# Fitting a minibinder to a DUF3052 domain-containing protein

The site on this DUF3052 domain-containing protein mixes greasy side chains, exposed strand backbone and charges of both signs. A binder has to cover the nonpolar parts while supplying partners for any polar groups it cuts off from water.

Target sequence: MAGYSETPLFKKLGIKENFRLALINAPENFEEQLGELPLGVIVNDKSRQPLNLILFFTKKELELNKNFPKLAKRVAPAGMLWVAWPKKASGVTTDLSFDVVQEIGLNAGMVDTKICAVDAVWSGLRFVFRLKDRARMSEL

Starting minibinder, 66 residues: MDIDLSDFDPDRKASINQSPEFLEERRQEALAELQEPYLSPGERAYYELSIAAYERRREERLRAQQ

Here is the predicted structure of the unmutated complex.
Amino acid sequence: MAGYSETPLFKKLGIKENFRLALINAPENFEEQLGELPLGVIVNDKSRQPLNLILFFTKKELELNKNFPKLAKRVAPAGMLWVAWPKKASGVTTDLSFDVVQEIGLNAGMVDTKICAVDAVWSGLRFVFRLKDRARMSEL
Amino acid sequence: MDIDLSDFDPDRKASINQSPEFLEERRQEALAELQEPYLSPGERAYYELSIAAYERRREERLRAQQ
């Protein structure tokens, strides 16, 4: 069975030891879906420290447009912002699609680098800062 | 339940202000993702199209630096 095991969701998302995460609008059972997280991971910490990873669930373009820039400001230079939206075939009402999500992230100054199915309902797209911005942010 | 890529233009994302080094890093990351088991057809297409676009853009950037 080696090589055919489904990669755990936390690995697909890039969650590592000591990561500081925010899960926003997550489905009720989502933390159960993540399973056992690496040592030292902090979920939804109330501190203002930069986050290694944000996972933002949304169904509405207006909500994503409004929140993406604000959430990006909470992400560490080497961190990532995942947007999750309903798959077309899921039957969940949404005005989001891959191209809309991608455009919003690109316009906000981040770039998509990874895609995965979060589950049967949700698609996920990962955004990171552009190389030039990361270098500048790290000097501050 | 696959990702709908009908409107995906991978050259668009590859064209935004990216260095040859960044494009190569992204290309290598996408190649590694293609080795993961259980990729859907849509996930596979995202990476394959991205790789091709990263390669085209990197070649353009290196040529422009000459």

All structures and binding effects here are predicted by computation, not measured. Each step makes changes to the template, the best binder so far.

## Step 1: E36F + Y46V

How does E36F + Y46V alter the way the binder recognises the target?

Prediction: Recognition worsens sharply, and no reliable complex emerges. In the template, Y46 on helix 3 lies against target F98, T113, K114, I115 and L125 and hydrogen-bonds to target D112. Valine lacks both its reach and its hydroxyl. Phenylalanine cannot replace binder E36's hydrogen bond to target T7, so either change could be responsible.

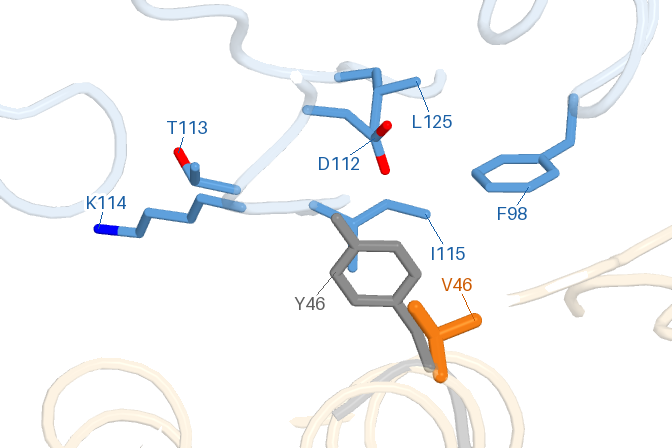
Y46V laid onto the template's pose near target F98, D112 and I115, with the old side chain gray, the new orange and the target blue. The close-ups each come from a single predicted structure, whose polar contacts are dashed; the text counts only contacts that most of the models share.

## Step 2: I3F + E33D

Does I3F + E33D leave binding intact?

Prediction: Yes, essentially untouched. In the binder's opening loop, I3 touches target I115, and the larger F3 also reaches target W85, F98 and S123. On binder helix 2, D33 keeps the salt bridge to target K114. The extra contacts bring no clear gain, and the template stays.

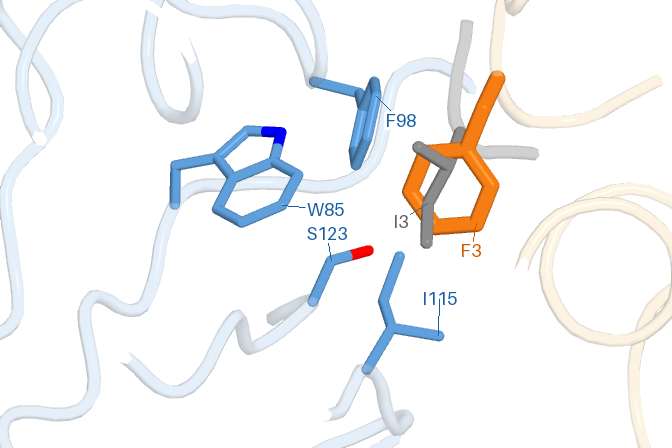
I3F beside target W85, F98, I115 and S123.

## Step 3: I16L + Y46Q

What does I16L + Y46Q do to the bound state?

Prediction: It is strongly destabilised, with no dependable pose. Leucine is a mild replacement for binder I16, which meets target L106 from helix 1. Glutamine can hydrogen-bond but lacks the broad ring of binder Y46, making it the likelier cause.

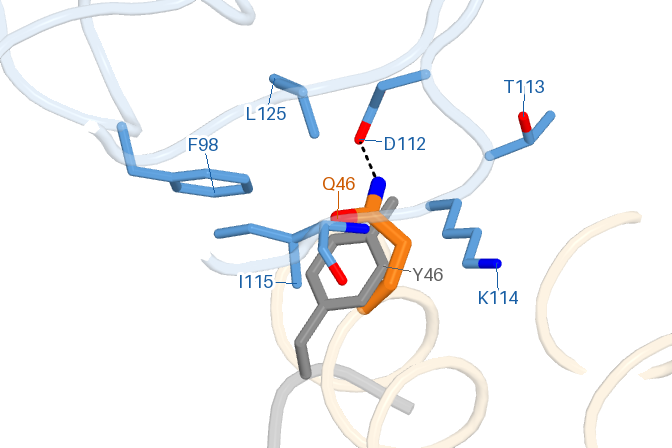
Y46Q with target F98, D112 and I115.

## Step 4: D7R + R12H

How does D7R + R12H affect recognition?

Prediction: Recognition worsens, and the binder docks differently. Binder D7 sits near the like-charged target D99, so arginine might seem a natural fit, yet R7 only grazes target L106. Binder R12's salt bridge to target E103 disappears, and H12, probably uncharged, merely brushes target R126.

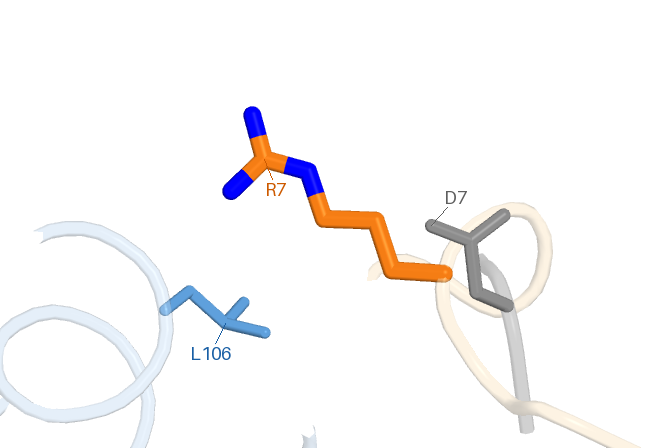
D7R in the new pose, near target L106.

## Step 5: D7H + Y46I

Does binding survive D7H + Y46I?

Prediction: No, it is severely impaired, and the binder cannot be placed reliably. Histidine removes the charge facing target D99. Isoleucine keeps binder position 46 greasy but offers neither ring nor hydroxyl, hinting that hydrophobicity alone is insufficient, though the paired change clouds this.

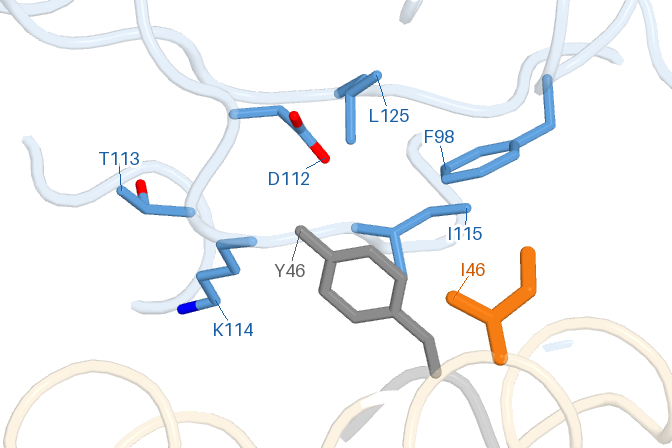
Y46I with target F98, D112 and L125.

## Step 6: D4E + E33W

How would you characterise the impact of D4E + E33W on the bound state?

Prediction: It is greatly destabilised and takes a different pose. Binder D4 and E33 pair with target K88 and K114 in the template, and both salt bridges vanish. Binder E4 now meets target C116, while W33 lies against target V128, L131 and R134. The new nonpolar contacts apparently do not make up the loss.

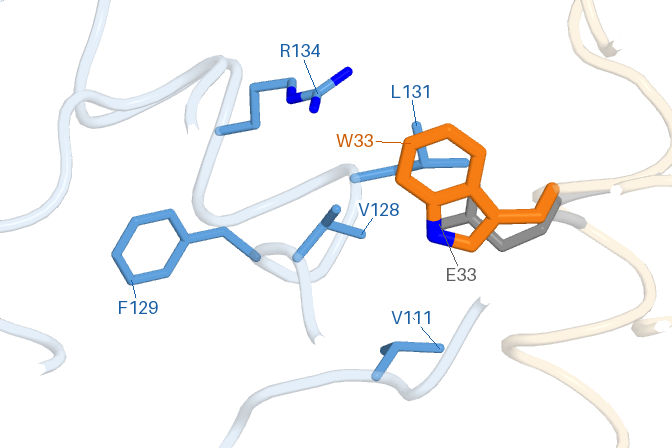
E33W in the new pose, beside target V128, L131 and R134.

## Step 7: F8L + K13E

How does F8L + K13E alter recognition?

Prediction: Recognition is much worse, with no trustworthy complex. Binder K13, on helix 1, bonds to both the backbone and carboxylate of target D112, which glutamate would probably repel. Leucine also removes the binder ring resting on target F98 and Q102, so the two effects are entangled.

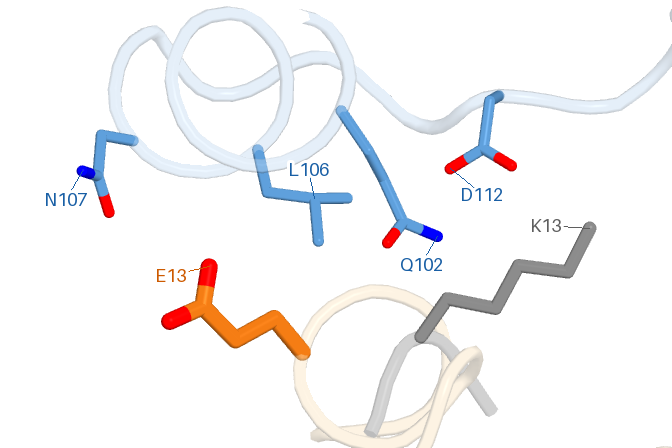
K13E laid onto the template's pose, near target L106 and D112.

## Step 8: L5M + E33R

Does L5M + E33R leave binding intact?

Prediction: No, it impairs binding, and the pose changes. Binder L5's contact with target F98 and E33's salt bridge to target K114 are gone, and neither replacement finds a lasting partner. Arginine facing lysine plausibly contributes.

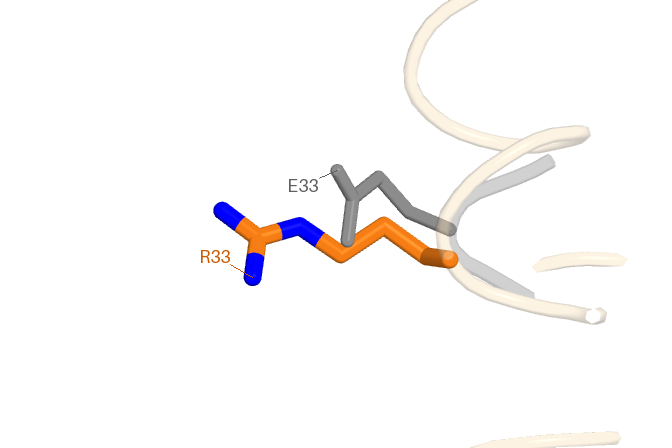
E33R in the new pose, with no target residue close enough to draw.

## Step 9: E33M + Y46R

What happens to the bound state with E33M + Y46R?

Prediction: It is heavily destabilised, and no pose is convincing. Methionine cannot form a salt bridge with target K114. Arginine might pair with target D112, but it would put a charge where the binder's tyrosine covers target F98, I115 and L125.

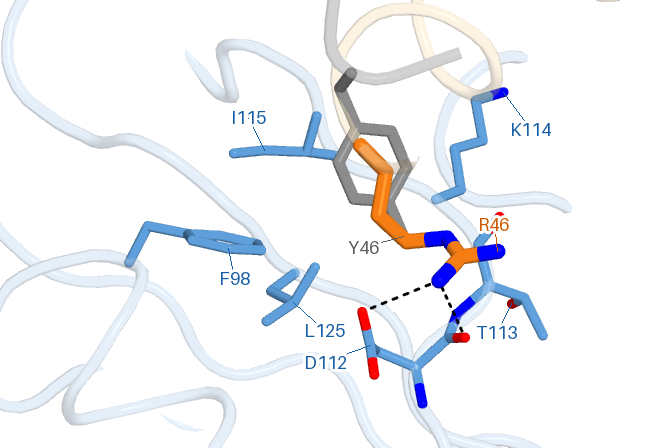
Y46R with target F98, D112, I115 and L125.

## Step 10: R12E + F22L

How is recognition affected by R12E + F22L?

Prediction: It deteriorates badly, leaving the placement uncertain. Reversing the charge of binder R12 would set an acid against its former partner, target E103. On binder helix 2, leucine shrinks the side chain covering target V111 and L131. Repulsion is a plausible cause, but it is not isolated.

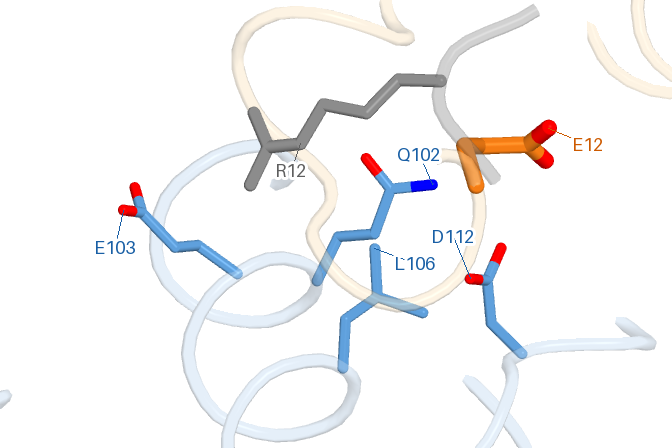
R12E laid onto the template's pose, near target E103 and L106.

## Step 11: F8Y + I16W

Does F8Y + I16W preserve binding?

Prediction: Yes, and it improves it, so this becomes the template. Binder Y8 still meets target F98 and Q102, and W16 still meets target L106. Elsewhere, binder D7 gains hydrogen bonds to target S97 and the D99 backbone, and binder Y46 gains one to the target D112 backbone. The larger side chains may seat their neighbours better.

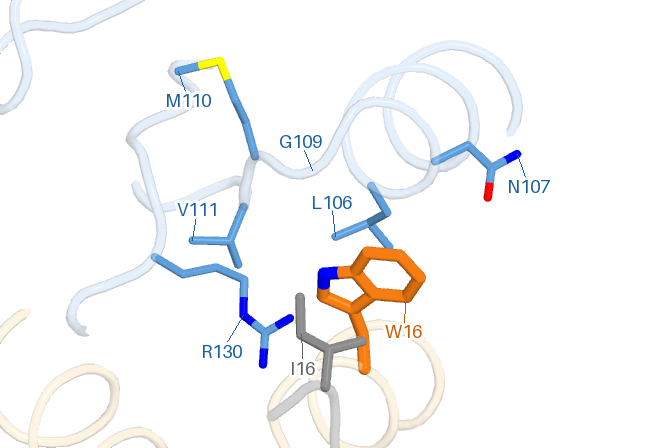
I16W beside target L106, V111 and R130.

## Step 12: W16I + F22E

What is the impact of W16I + F22E on the bound state?

Prediction: It is stabilised, and both changes enter the template. The restored binder I16 touches target V111 rather than L106. Binder E22 keeps contact with target L131, giving up the ring's contacts with target V111 and R130. Binder R12 now reaches target L106 and binder R26 bonds to the target F129 backbone, while binder E29 loses its salt bridge to target R126.

Neither large aromatic appears essential, and the acid may suit this lysine- and arginine-rich edge of the target.

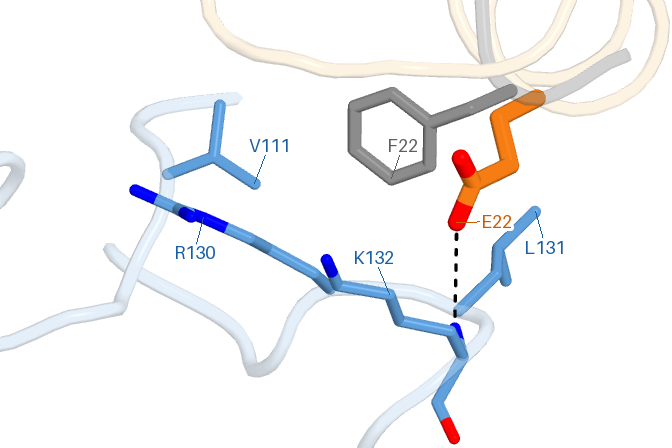
F22E beside target V111, R130, L131 and K132.

## Step 13: D7Q + K13I

How does D7Q + K13I alter recognition?

Prediction: Recognition worsens. Binder Q7 loses aspartate's hydrogen bonds and scarcely reaches target D99. Binder I13 lies against target Q102 and L106 but cannot bond to target D112. Binder M1 also lets go of target K87 and A89. The lost polar links seem to outweigh small packing gains elsewhere.

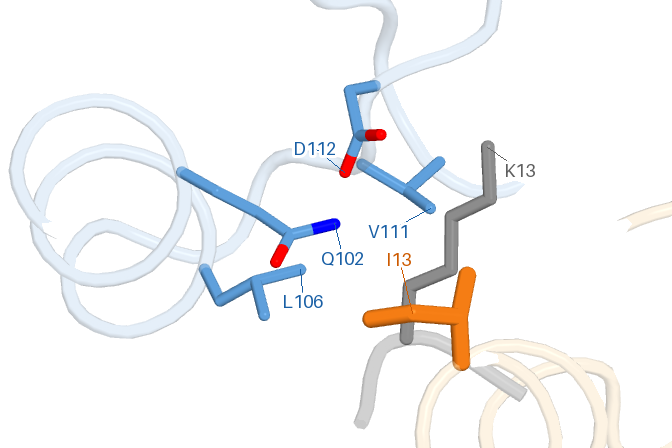
K13I with target Q102, L106, V111 and D112.

## Step 14: I3S + Y38A

Does binding withstand I3S + Y38A?

Prediction: No, it suffers greatly, and no credible pose remains. Binder I3 covers target I115, C116 and A117, while binder Y38, in the loop before helix 3, rests against target S5 and E6. Both replacements are small and probably leave these patches uncovered.

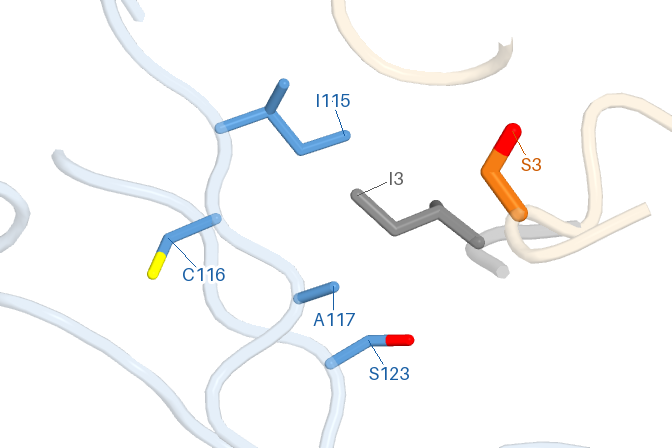
I3S laid onto the template's pose, near target I115, C116 and A117.

## Step 15: Y8M + R61L

How does the bound state respond to Y8M + R61L?

Prediction: It is stabilised, and this becomes the template. Binder M8 keeps the contact with target F98, so a ring seems unnecessary here. Binder position 61, on helix 3, has no persistent target contact before or after. Binder E43 gains contact with target C116, but the contacts do not clearly explain the improvement.

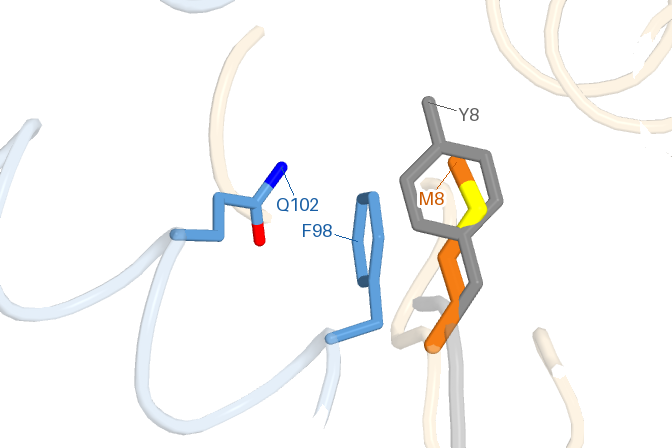
Y8M beside target F98 and Q102.

## Step 16: E25R + R26L

What does E25R + R26L do to recognition?

Prediction: Recognition worsens markedly, and the pose shifts. In the template, both helix 2 residues touch target L131, and R26 bonds to the target F129 backbone, which leucine's side chain cannot do. Binder L26 moves to target K114, while R25 sits near the like charges of target K11 and K114. Binder D7's hydrogen bonds are lost too.

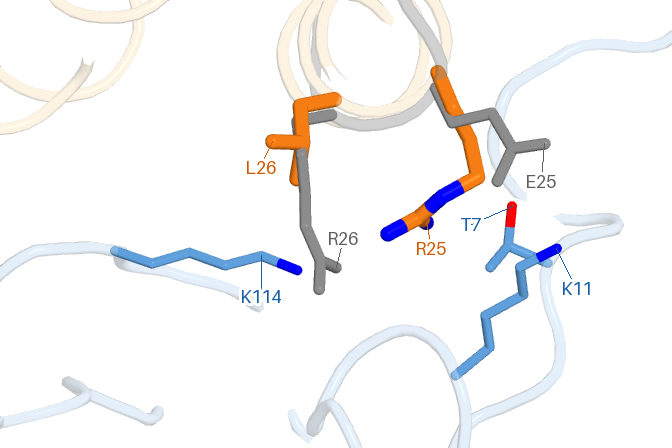
R26L and E25R in the new pose, with target T7, K11 and K114.

## What the target wants from a binder

The best design comes from step 15 and carries F8M + F22E + R61L relative to the start. It is predicted to bind far better, with a confidently modelled interface.

Final sequence: MDIDLSDMDPDRKASINQSPEELEERRQEALAELQEPYLSPGERAYYELSIAAYERRREELLRAQQ

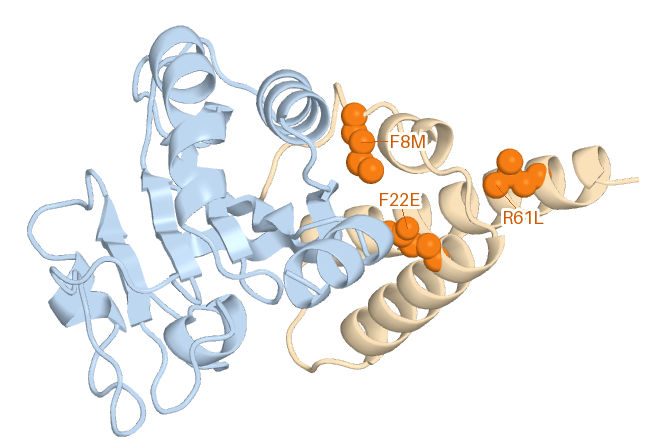
The final complex, with the target pale blue, the binder pale orange and side chains that differ from the start as orange spheres.

The predictions favor a tyrosine at binder position 46, covering target F98, I115 and L125 while bonding to target D112 and T113. Every design replacing it fares far worse, though each has a second change. Around it, binder Y47 and E43 bond to the backbone of target I115 and A117. Sizeable nonpolar side chains at binder positions 3, 5 and 8 cover target I115 and F98, and binder Y38 covers target S5 and E6.

Among the polar positions, the predictions favor binder K13 against target D112, R12 near target D99 and E103, R26 at the target F129 backbone, and an acid at 33 for target K114. Binder D7 is favored despite the nearby target D99, probably for its hydrogen bonds. Binder positions 16 and 22 are more accommodating, with isoleucine and glutamate in the best design.

Since all changes come in pairs, individual roles remain inferences. Taken together, the predictions argue against reversing these charges, trading salt bridges for greasy bulk, or shrinking the side chains that cover the target's nonpolar patch.